Mutating a nanobody against a BetI-type repressor domain

Our target was a BetI-type transcriptional repressor C-terminal domain-containing protein from Streptomycetaceae, possibly just one domain of it. The site was a mostly helical surface, where aromatic and aliphatic side chains lay among charged ones.

The target sequence: MLSRQVPARERLDAFVDLYLPDGHRDPRWTLWLEVWNRSTTADDETRVRQRELELAWHRDLVALLAEGISRGEFRAVDADRFAVRTRALLDGFGTYLVVGLPGIDREQVLGHVGEHLDTSLLPASSI

The starting nanobody, 120 residues long: QVQLQESGGGLVQAGGSLRLSCAASGSDINFIVMGWYRQAPGKQRELVAHSVSEDNTDYADSVKGRFTISRDNAKNTVYLQMNSLKPEDTAVYYCNAEEPPPGRRDSDYWGQGTQVTVSS

Folding the sequences together gives this model.
Amino acid sequence: MLSRQVPARERLDAFVDLYLPDGHRDPRWTLWLEVWNRSTTADDETRVRQRELELAWHRDLVALLAEGISRGEFRAVDADRFAVRTRALLDGFGTYLVVGLPGIDREQVLGHVGEHLDTSLLPASSI
Amino acid sequence: QVQLQESGGGLVQAGGSLRLSCAASGSDINFIVMGWYRQAPGKQRELVAHSVSEDNTDYADSVKGRFTISRDNAKNTVYLQMNSLKPEDTAVYYCNAEEPPPGRRDSDYWGQGTQVTVSS
Repeated sequence: MLSRQVPARERLDAFVDLYLPDGHRDPRWTLWLEVWNRSTTADDETRVRQRELELAWHRDLVALLAEGISRGEFRAVDADRFAVRTRALLDGFGTYLVVGLPGIDREQVLGHVGEHLDTSLLPASSI
Repeated sequence: QVQLQESGGGLVQAGGSLRLSCAASGSDINFIVMGWYRQAPGKQRELVAHSVSEDNTDYADSVKGRFTISRDNAKNTVYLQMNSLKPEDTAVYYCNAEEPPPGRRDSDYWGQGTQVTVSS
């Protein structure tokens, strides 16, 4: 058991940091977008691979949310539905970073995601 | 679990050419960012080239126009064609594999390395 007494909110920050690209032309994220594109053409192997990657991320995020809820660190939300919305947000911002949209950088994106997590998950007394 | 085996290194005269190979097993390179790095004695490991896909490649400035990364998906192998070699290209060359957005840092895989020595 490698369990530590790290606040769930900090563990979410680590998850977000790992999920998002480093920036413009991040090679792993560029490949991710190519995999998404391939999936639109109904290549069964590509669709299976994409689903595997998405499911792994989803499961990890749900587990982090569920733990924070069980510890009373997060509001009691539907972890699965919350994870769907959060991953959509991360995918959108990740795309902005990888394509290099002017005026959007990694620090700004982390700020946006952080605000989402704070306002949606933390008890009112923590704000 | 990806395993990588480099080959093709050796001793070559300045101005010469070598082709490195990296055979991958355990995963399909169509879903992996493949790369070559090099490390000269006393220096940090540096990027030489990335291949995101067959048509999406990038190179370090020091090797642009001289080195070409390519793939053979049927053999699950990536190559580095090195032309117009210079003594400063002398290094151990490492093959690297990175899966798309990793949930963990340990999703990076490395070969054992192959020595390239360019004599003047």

Numbering is sequential along each chain, with no antibody scheme. All structures and binding effects here were computed, and none was measured in a laboratory.

Initially, the binder's CDR1 lay against target Arg38, Glu45, Thr46 and Arg49. CDR2 met target Pro27, Thr30, Leu31 and Glu34, while CDR3 reached target Arg28, Trp32, Leu53 and Trp57. Each candidate added one mutation to the running best.

1. We begin with F31S, which weakened predicted affinity. In CDR1, Phe31 had rested against target Glu45, Thr46 and Arg49. With serine, no reliable pose emerged, suggesting that the large ring helped seat the binder. The starting design remained the running best.

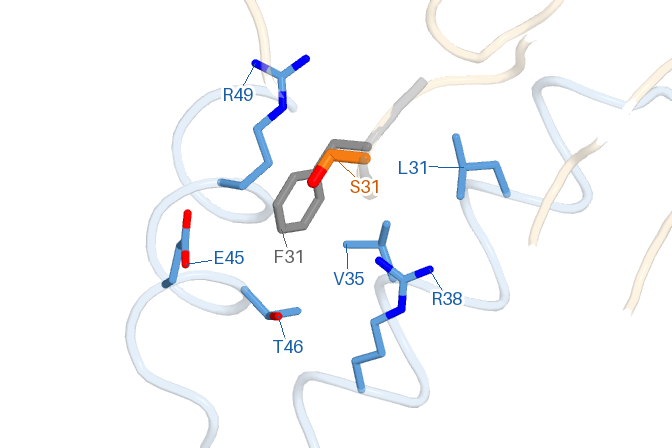
F31S laid onto the earlier pose near target Glu45, Thr46 and Arg49, with the old side chain gray, the new one orange and target residues blue. Dashes in these pictures mark polar contacts in a single prediction; the description keeps to bonds found in a majority of the models.

2. The binder was altered by P101G, and its modelled grip tightened greatly. In CDR3, Pro101 had touched target Arg28 and Trp57, hydrogen-bonding to the latter through its backbone. Gly101 instead bonded backbone to backbone with Arg28, and neighbouring Pro102 gained packing against target Tyr19, Trp29 and Trp32. Glycine's flexibility probably let the loop settle among these rings. The mutation was carried forward.

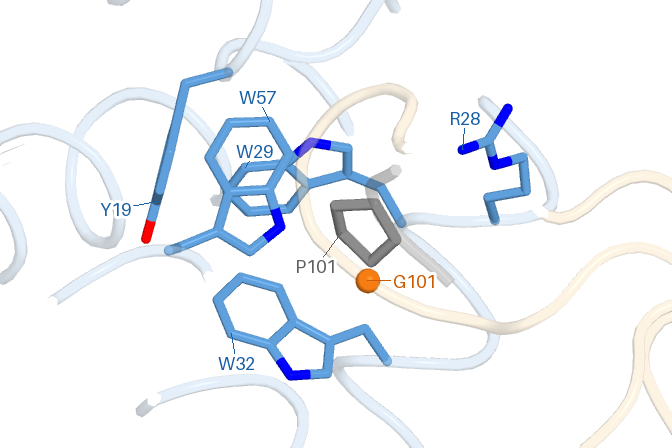
P101G with target Tyr19, Arg28, Trp29, Trp32 and Trp57.

3. For the candidate carrying G101S, predicted association was strongly disfavored relative to the running best. Serine hydrogen-bonded to target Trp57 in place of the backbone bond to Arg28, and the binder's Val33 and His50 left target Pro27. Even a small side chain seemed to disturb the fit, so glycine stayed.

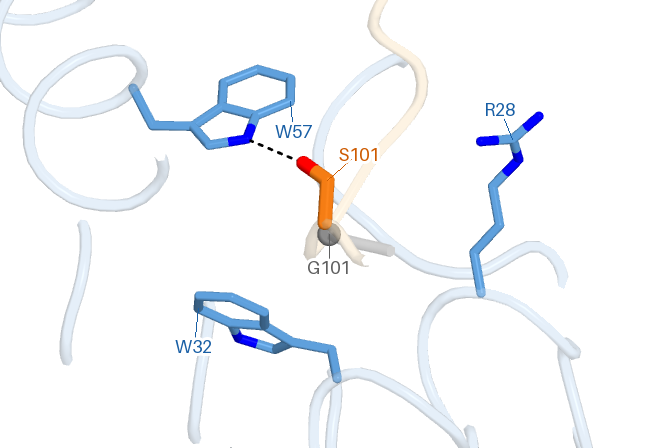
G101S with target Arg28, Trp32 and Trp57.

4. Next came P100V, which improved predicted affinity. In the running best, CDR3's Pro100 lay against target Leu31; valine kept that contact and added Trp32. Its branched, nonpolar side chain plausibly covered this hydrophobic patch better. This became the running best.

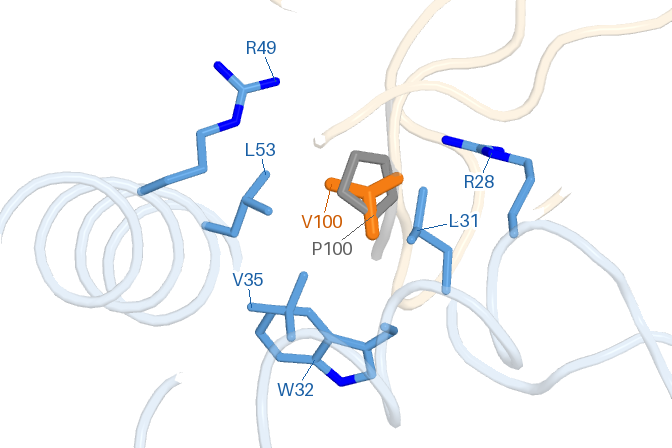
P100V with target Leu31, Trp32 and Leu53.

5. With S53V, the modelled grip loosened greatly. In CDR2, Ser53 had hydrogen-bonded to target Glu34, whereas valine merely pressed against it. Trading a hydroxyl for a nonpolar group beside a carboxylate was the likely cost, and serine was retained.

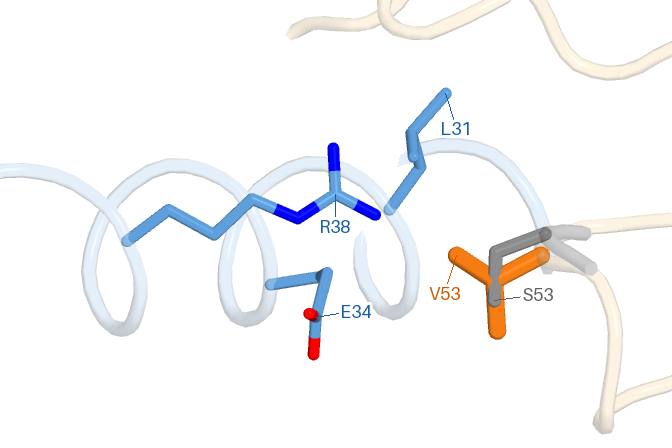
S53V with target Leu31, Glu34 and Arg38.

6. For R105K, predicted association was on par with the running best. In CDR3, Arg105 had lain against target Ala56 and Trp57 and formed a salt bridge with Asp60. Lysine only grazed target Arg28, and the bridge from binder Glu99 to target Arg49 also vanished. The contacts did not explain why these losses cost so little. Arginine stayed.

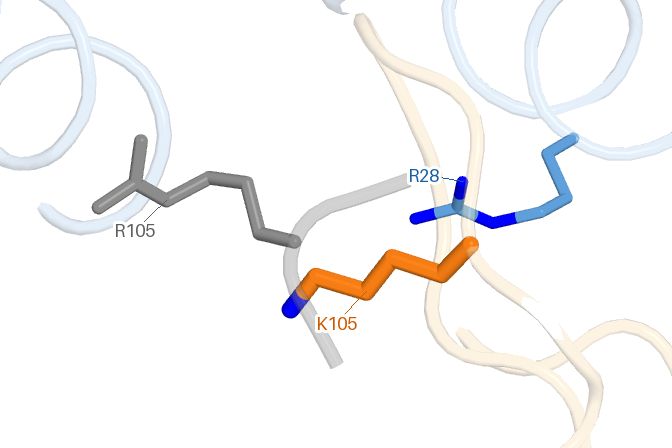
R105K with target Arg28, the old binder laid onto the new pose.

7. P102F sharply weakened predicted affinity. Pro102 had nestled among target Tyr19, Trp29, Trp32 and Trp57, with a backbone hydrogen bond to Trp57. Phenylalanine lay against target Leu53 instead, and the binder's Glu99 and Gly103 lost their backbone bonds to target Arg28 and Tyr19. The larger ring apparently could not take proline's place, and we dropped it.

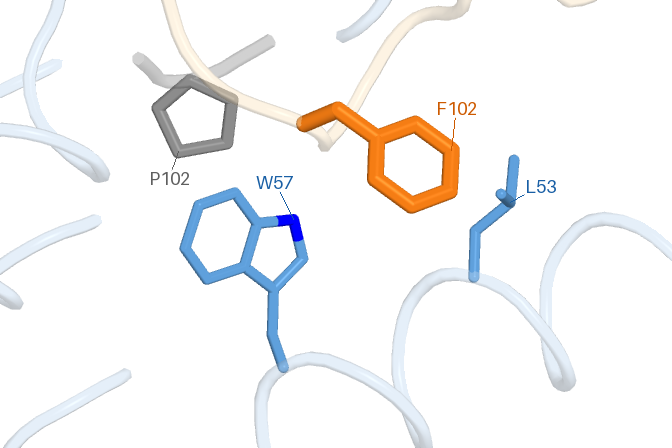
P102F with target Leu53 and Trp57, the old binder laid onto the new pose.

8. When the binder was altered by P102A, its modelled grip became much looser. Alanine only brushed target Arg28 and Trp57, giving up proline's aromatic packing, and the same flanking backbone bonds disappeared. Excess bulk therefore seemed not to be the whole problem at this position. Proline was kept.

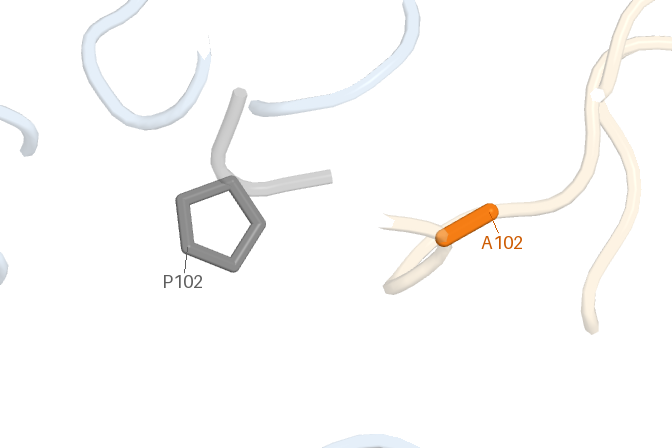
P102A, the old binder laid onto the new pose, with no target residue close enough to draw.

9. With P102I, predicted association fell far below the running best. Isoleucine scarcely reached target Trp57, and the flanking bonds went again. Since small, branched and aromatic replacements all fared badly, proline probably supplied both a compact ring for the aromatic cluster and a backbone constraint that shaped the loop. It remained in place.

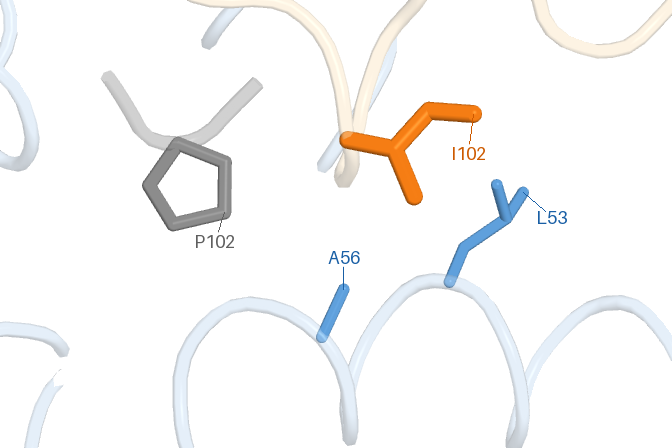
P102I with target Leu53 and Ala56, the old binder laid onto the new pose.

10. F31V greatly weakened predicted affinity. Phe31 by now rested on target Val35, Thr46 and Arg49, and valine, like serine, yielded no trustworthy pose. Being nonpolar was apparently insufficient without the ring's reach and broad face. Phenylalanine stayed.

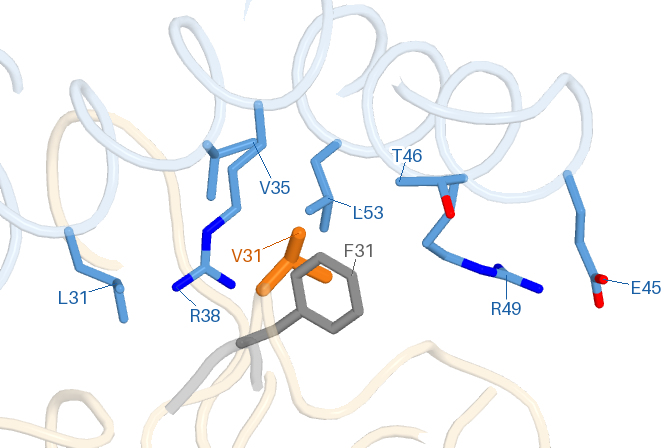
F31V with target Val35, Thr46 and Arg49.

11. We then altered the binder by G101D, and its modelled grip slackened sharply. Aspartate lay against target Leu53, a poor partner for a charge, and lost glycine's bond to Arg28. The binder's Glu99, Pro102 and Gly103 lost backbone bonds too, suggesting a disturbance along the loop. The mutation was discarded.

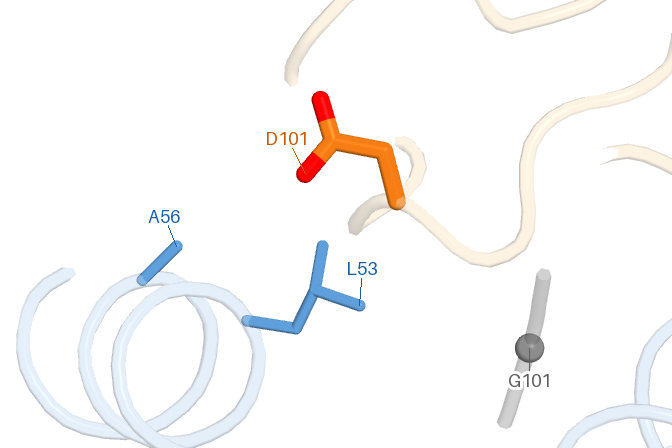
G101D with target Leu53 and Ala56, the old binder laid onto the new pose.

12. For the candidate carrying G101Y, predicted association was heavily disfavored. Tyrosine hydrogen-bonded to target Trp32 and touched Leu53, Glu54 and Trp57. But the pose shifted, glycine's bond to Arg28 went, and binder Asn30 lost its bond to target Arg38. Making room for the ring seemingly displaced the binder, so glycine stayed.

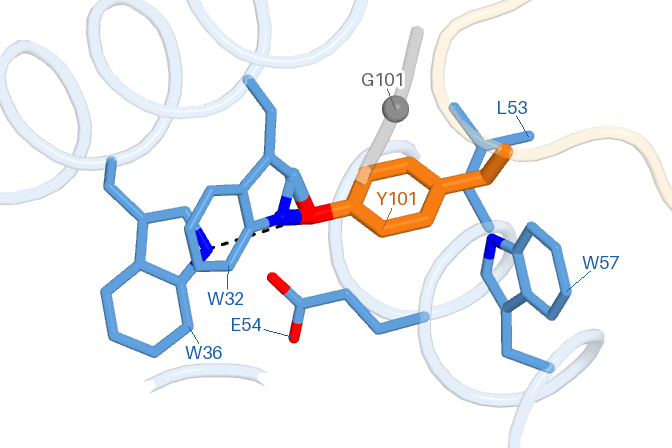
G101Y with target Trp32, Leu53, Glu54 and Trp57.

13. S53W reduced predicted affinity by a wide margin. Tryptophan spread over target Thr30, Leu31 and Glu34 without serine's hydrogen bond, and binder Asn30 lost its bond to target Arg38. As with valine, packing did not appear to replace a small donor facing Glu34. We kept serine.

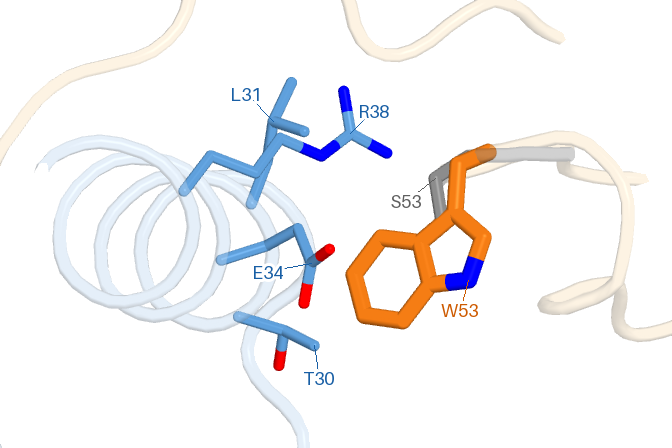
S53W with target Thr30, Leu31, Glu34 and Arg38.

14. The mutation D58Q left the modelled grip about as it was. In CDR2, Asp58 had no consistent target partner, while glutamine reached the backbone of target Arg25 with a hydrogen bond. A bond at the rim may gain little over bonding to water. The running best stood.

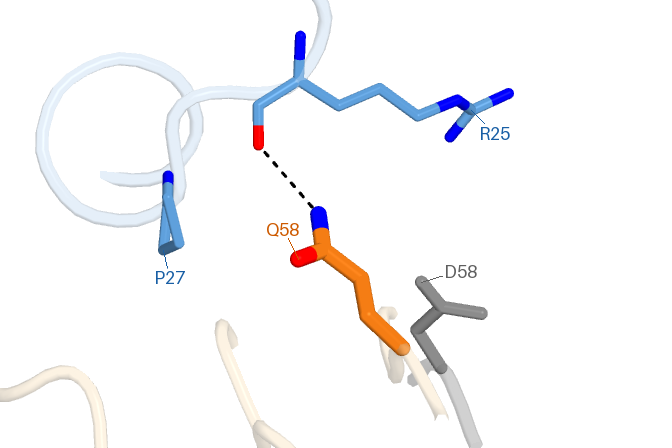
D58Q with target Arg25 and Pro27.

15. For G101R, predicted association was far less favorable than for the running best. Arginine hydrogen-bonded to target Tyr19, lay against Trp32 and Trp57, and formed salt bridges with Glu54 and Asp91. Yet the pose moved, and the backbone bonds from binder positions 99 and 101 to target Arg28 were lost. Every side chain tried here seemed to cost more in loop fit than it returned. Glycine remained.

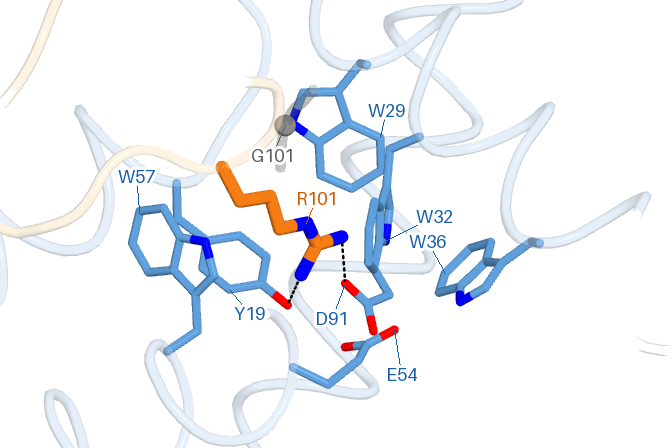
G101R with target Tyr19, Trp32, Glu54, Trp57 and Asp91.

16. E98K improved predicted affinity. This CDR3 position lay against target Arg28 both before and after, so charge alone would have argued against lysine. However, binder Asp108 gained a salt bridge with Arg28, while binder Gly103 lost a backbone bond to it. The benefit may have come indirectly, through that new pairing. The mutation was carried forward.

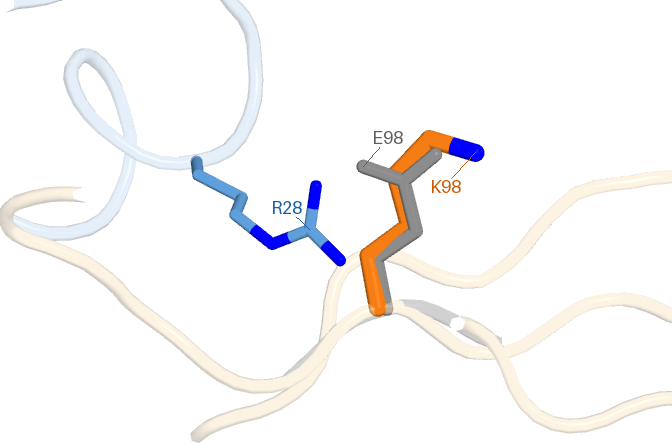
E98K with target Arg28.

17. With V52I, the modelled grip was essentially unchanged. In CDR2, isoleucine covered target Pro27, Thr30 and Leu31 just as valine had, and binder Lys98 gained contact with Pro27. The patch seemed to accept either branched side chain, and valine stayed.

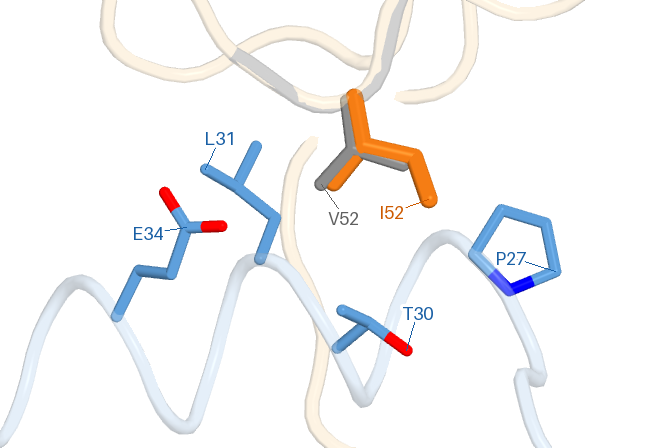
V52I with target Pro27, Thr30 and Leu31.

18. For the candidate carrying N30D, predicted association matched the running best. Both residues at this CDR1 position hydrogen-bonded to target Arg38 through the backbone, which probably explained the indifference to side-chain charge. Asparagine was retained.

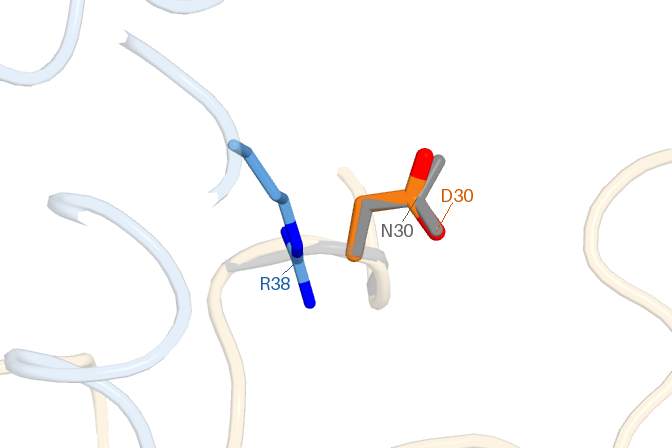
N30D with target Arg38.

The overall best design combined P101G, P100V and E98K. It had a confidently modelled interface and was predicted to bind far better than the start.

Its sequence: QVQLQESGGGLVQAGGSLRLSCAASGSDINFIVMGWYRQAPGKQRELVAHSVSEDNTDYADSVKGRFTISRDNAKNTVYLQMNSLKPEDTAVYYCNAKEVGPGRRDSDYWGQGTQVTVSS

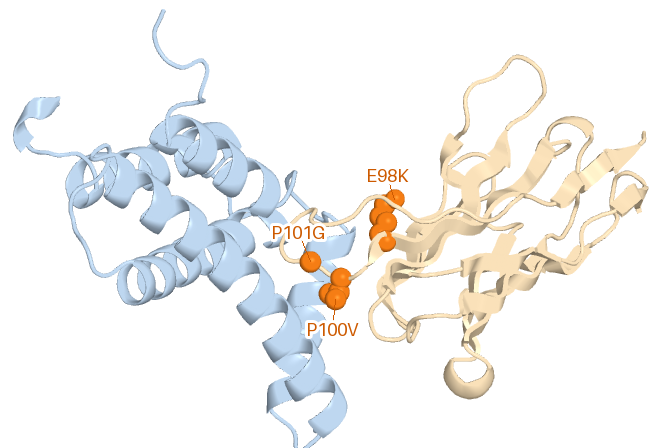
The whole final complex, with the target pale blue, the binder pale orange and side chains that differ from the start as orange spheres.

So what did this target want? The predictions favored, above all, a closely fitted CDR3. That meant nonpolar Val100 against target Leu31, Trp32 and Leu53, glycine at 101 for the backbone bond to target Arg28, and proline at 102 among target Tyr19, Trp29, Trp32 and Trp57. They also preferred lysine to glutamate at 98, with binder Asp108 pairing with target Arg28.

Outside CDR3, they favored a large aromatic residue at binder position 31 and a small hydrogen-bond donor at 53, facing target Glu34. Binder positions 30, 52, 58 and 105 tolerated the modest changes tried, without gain. The predictions argued against shrinking Phe31, putting hydrophobic bulk at 53, replacing Pro102 or adding a side chain at 101, however attractive its new contacts looked.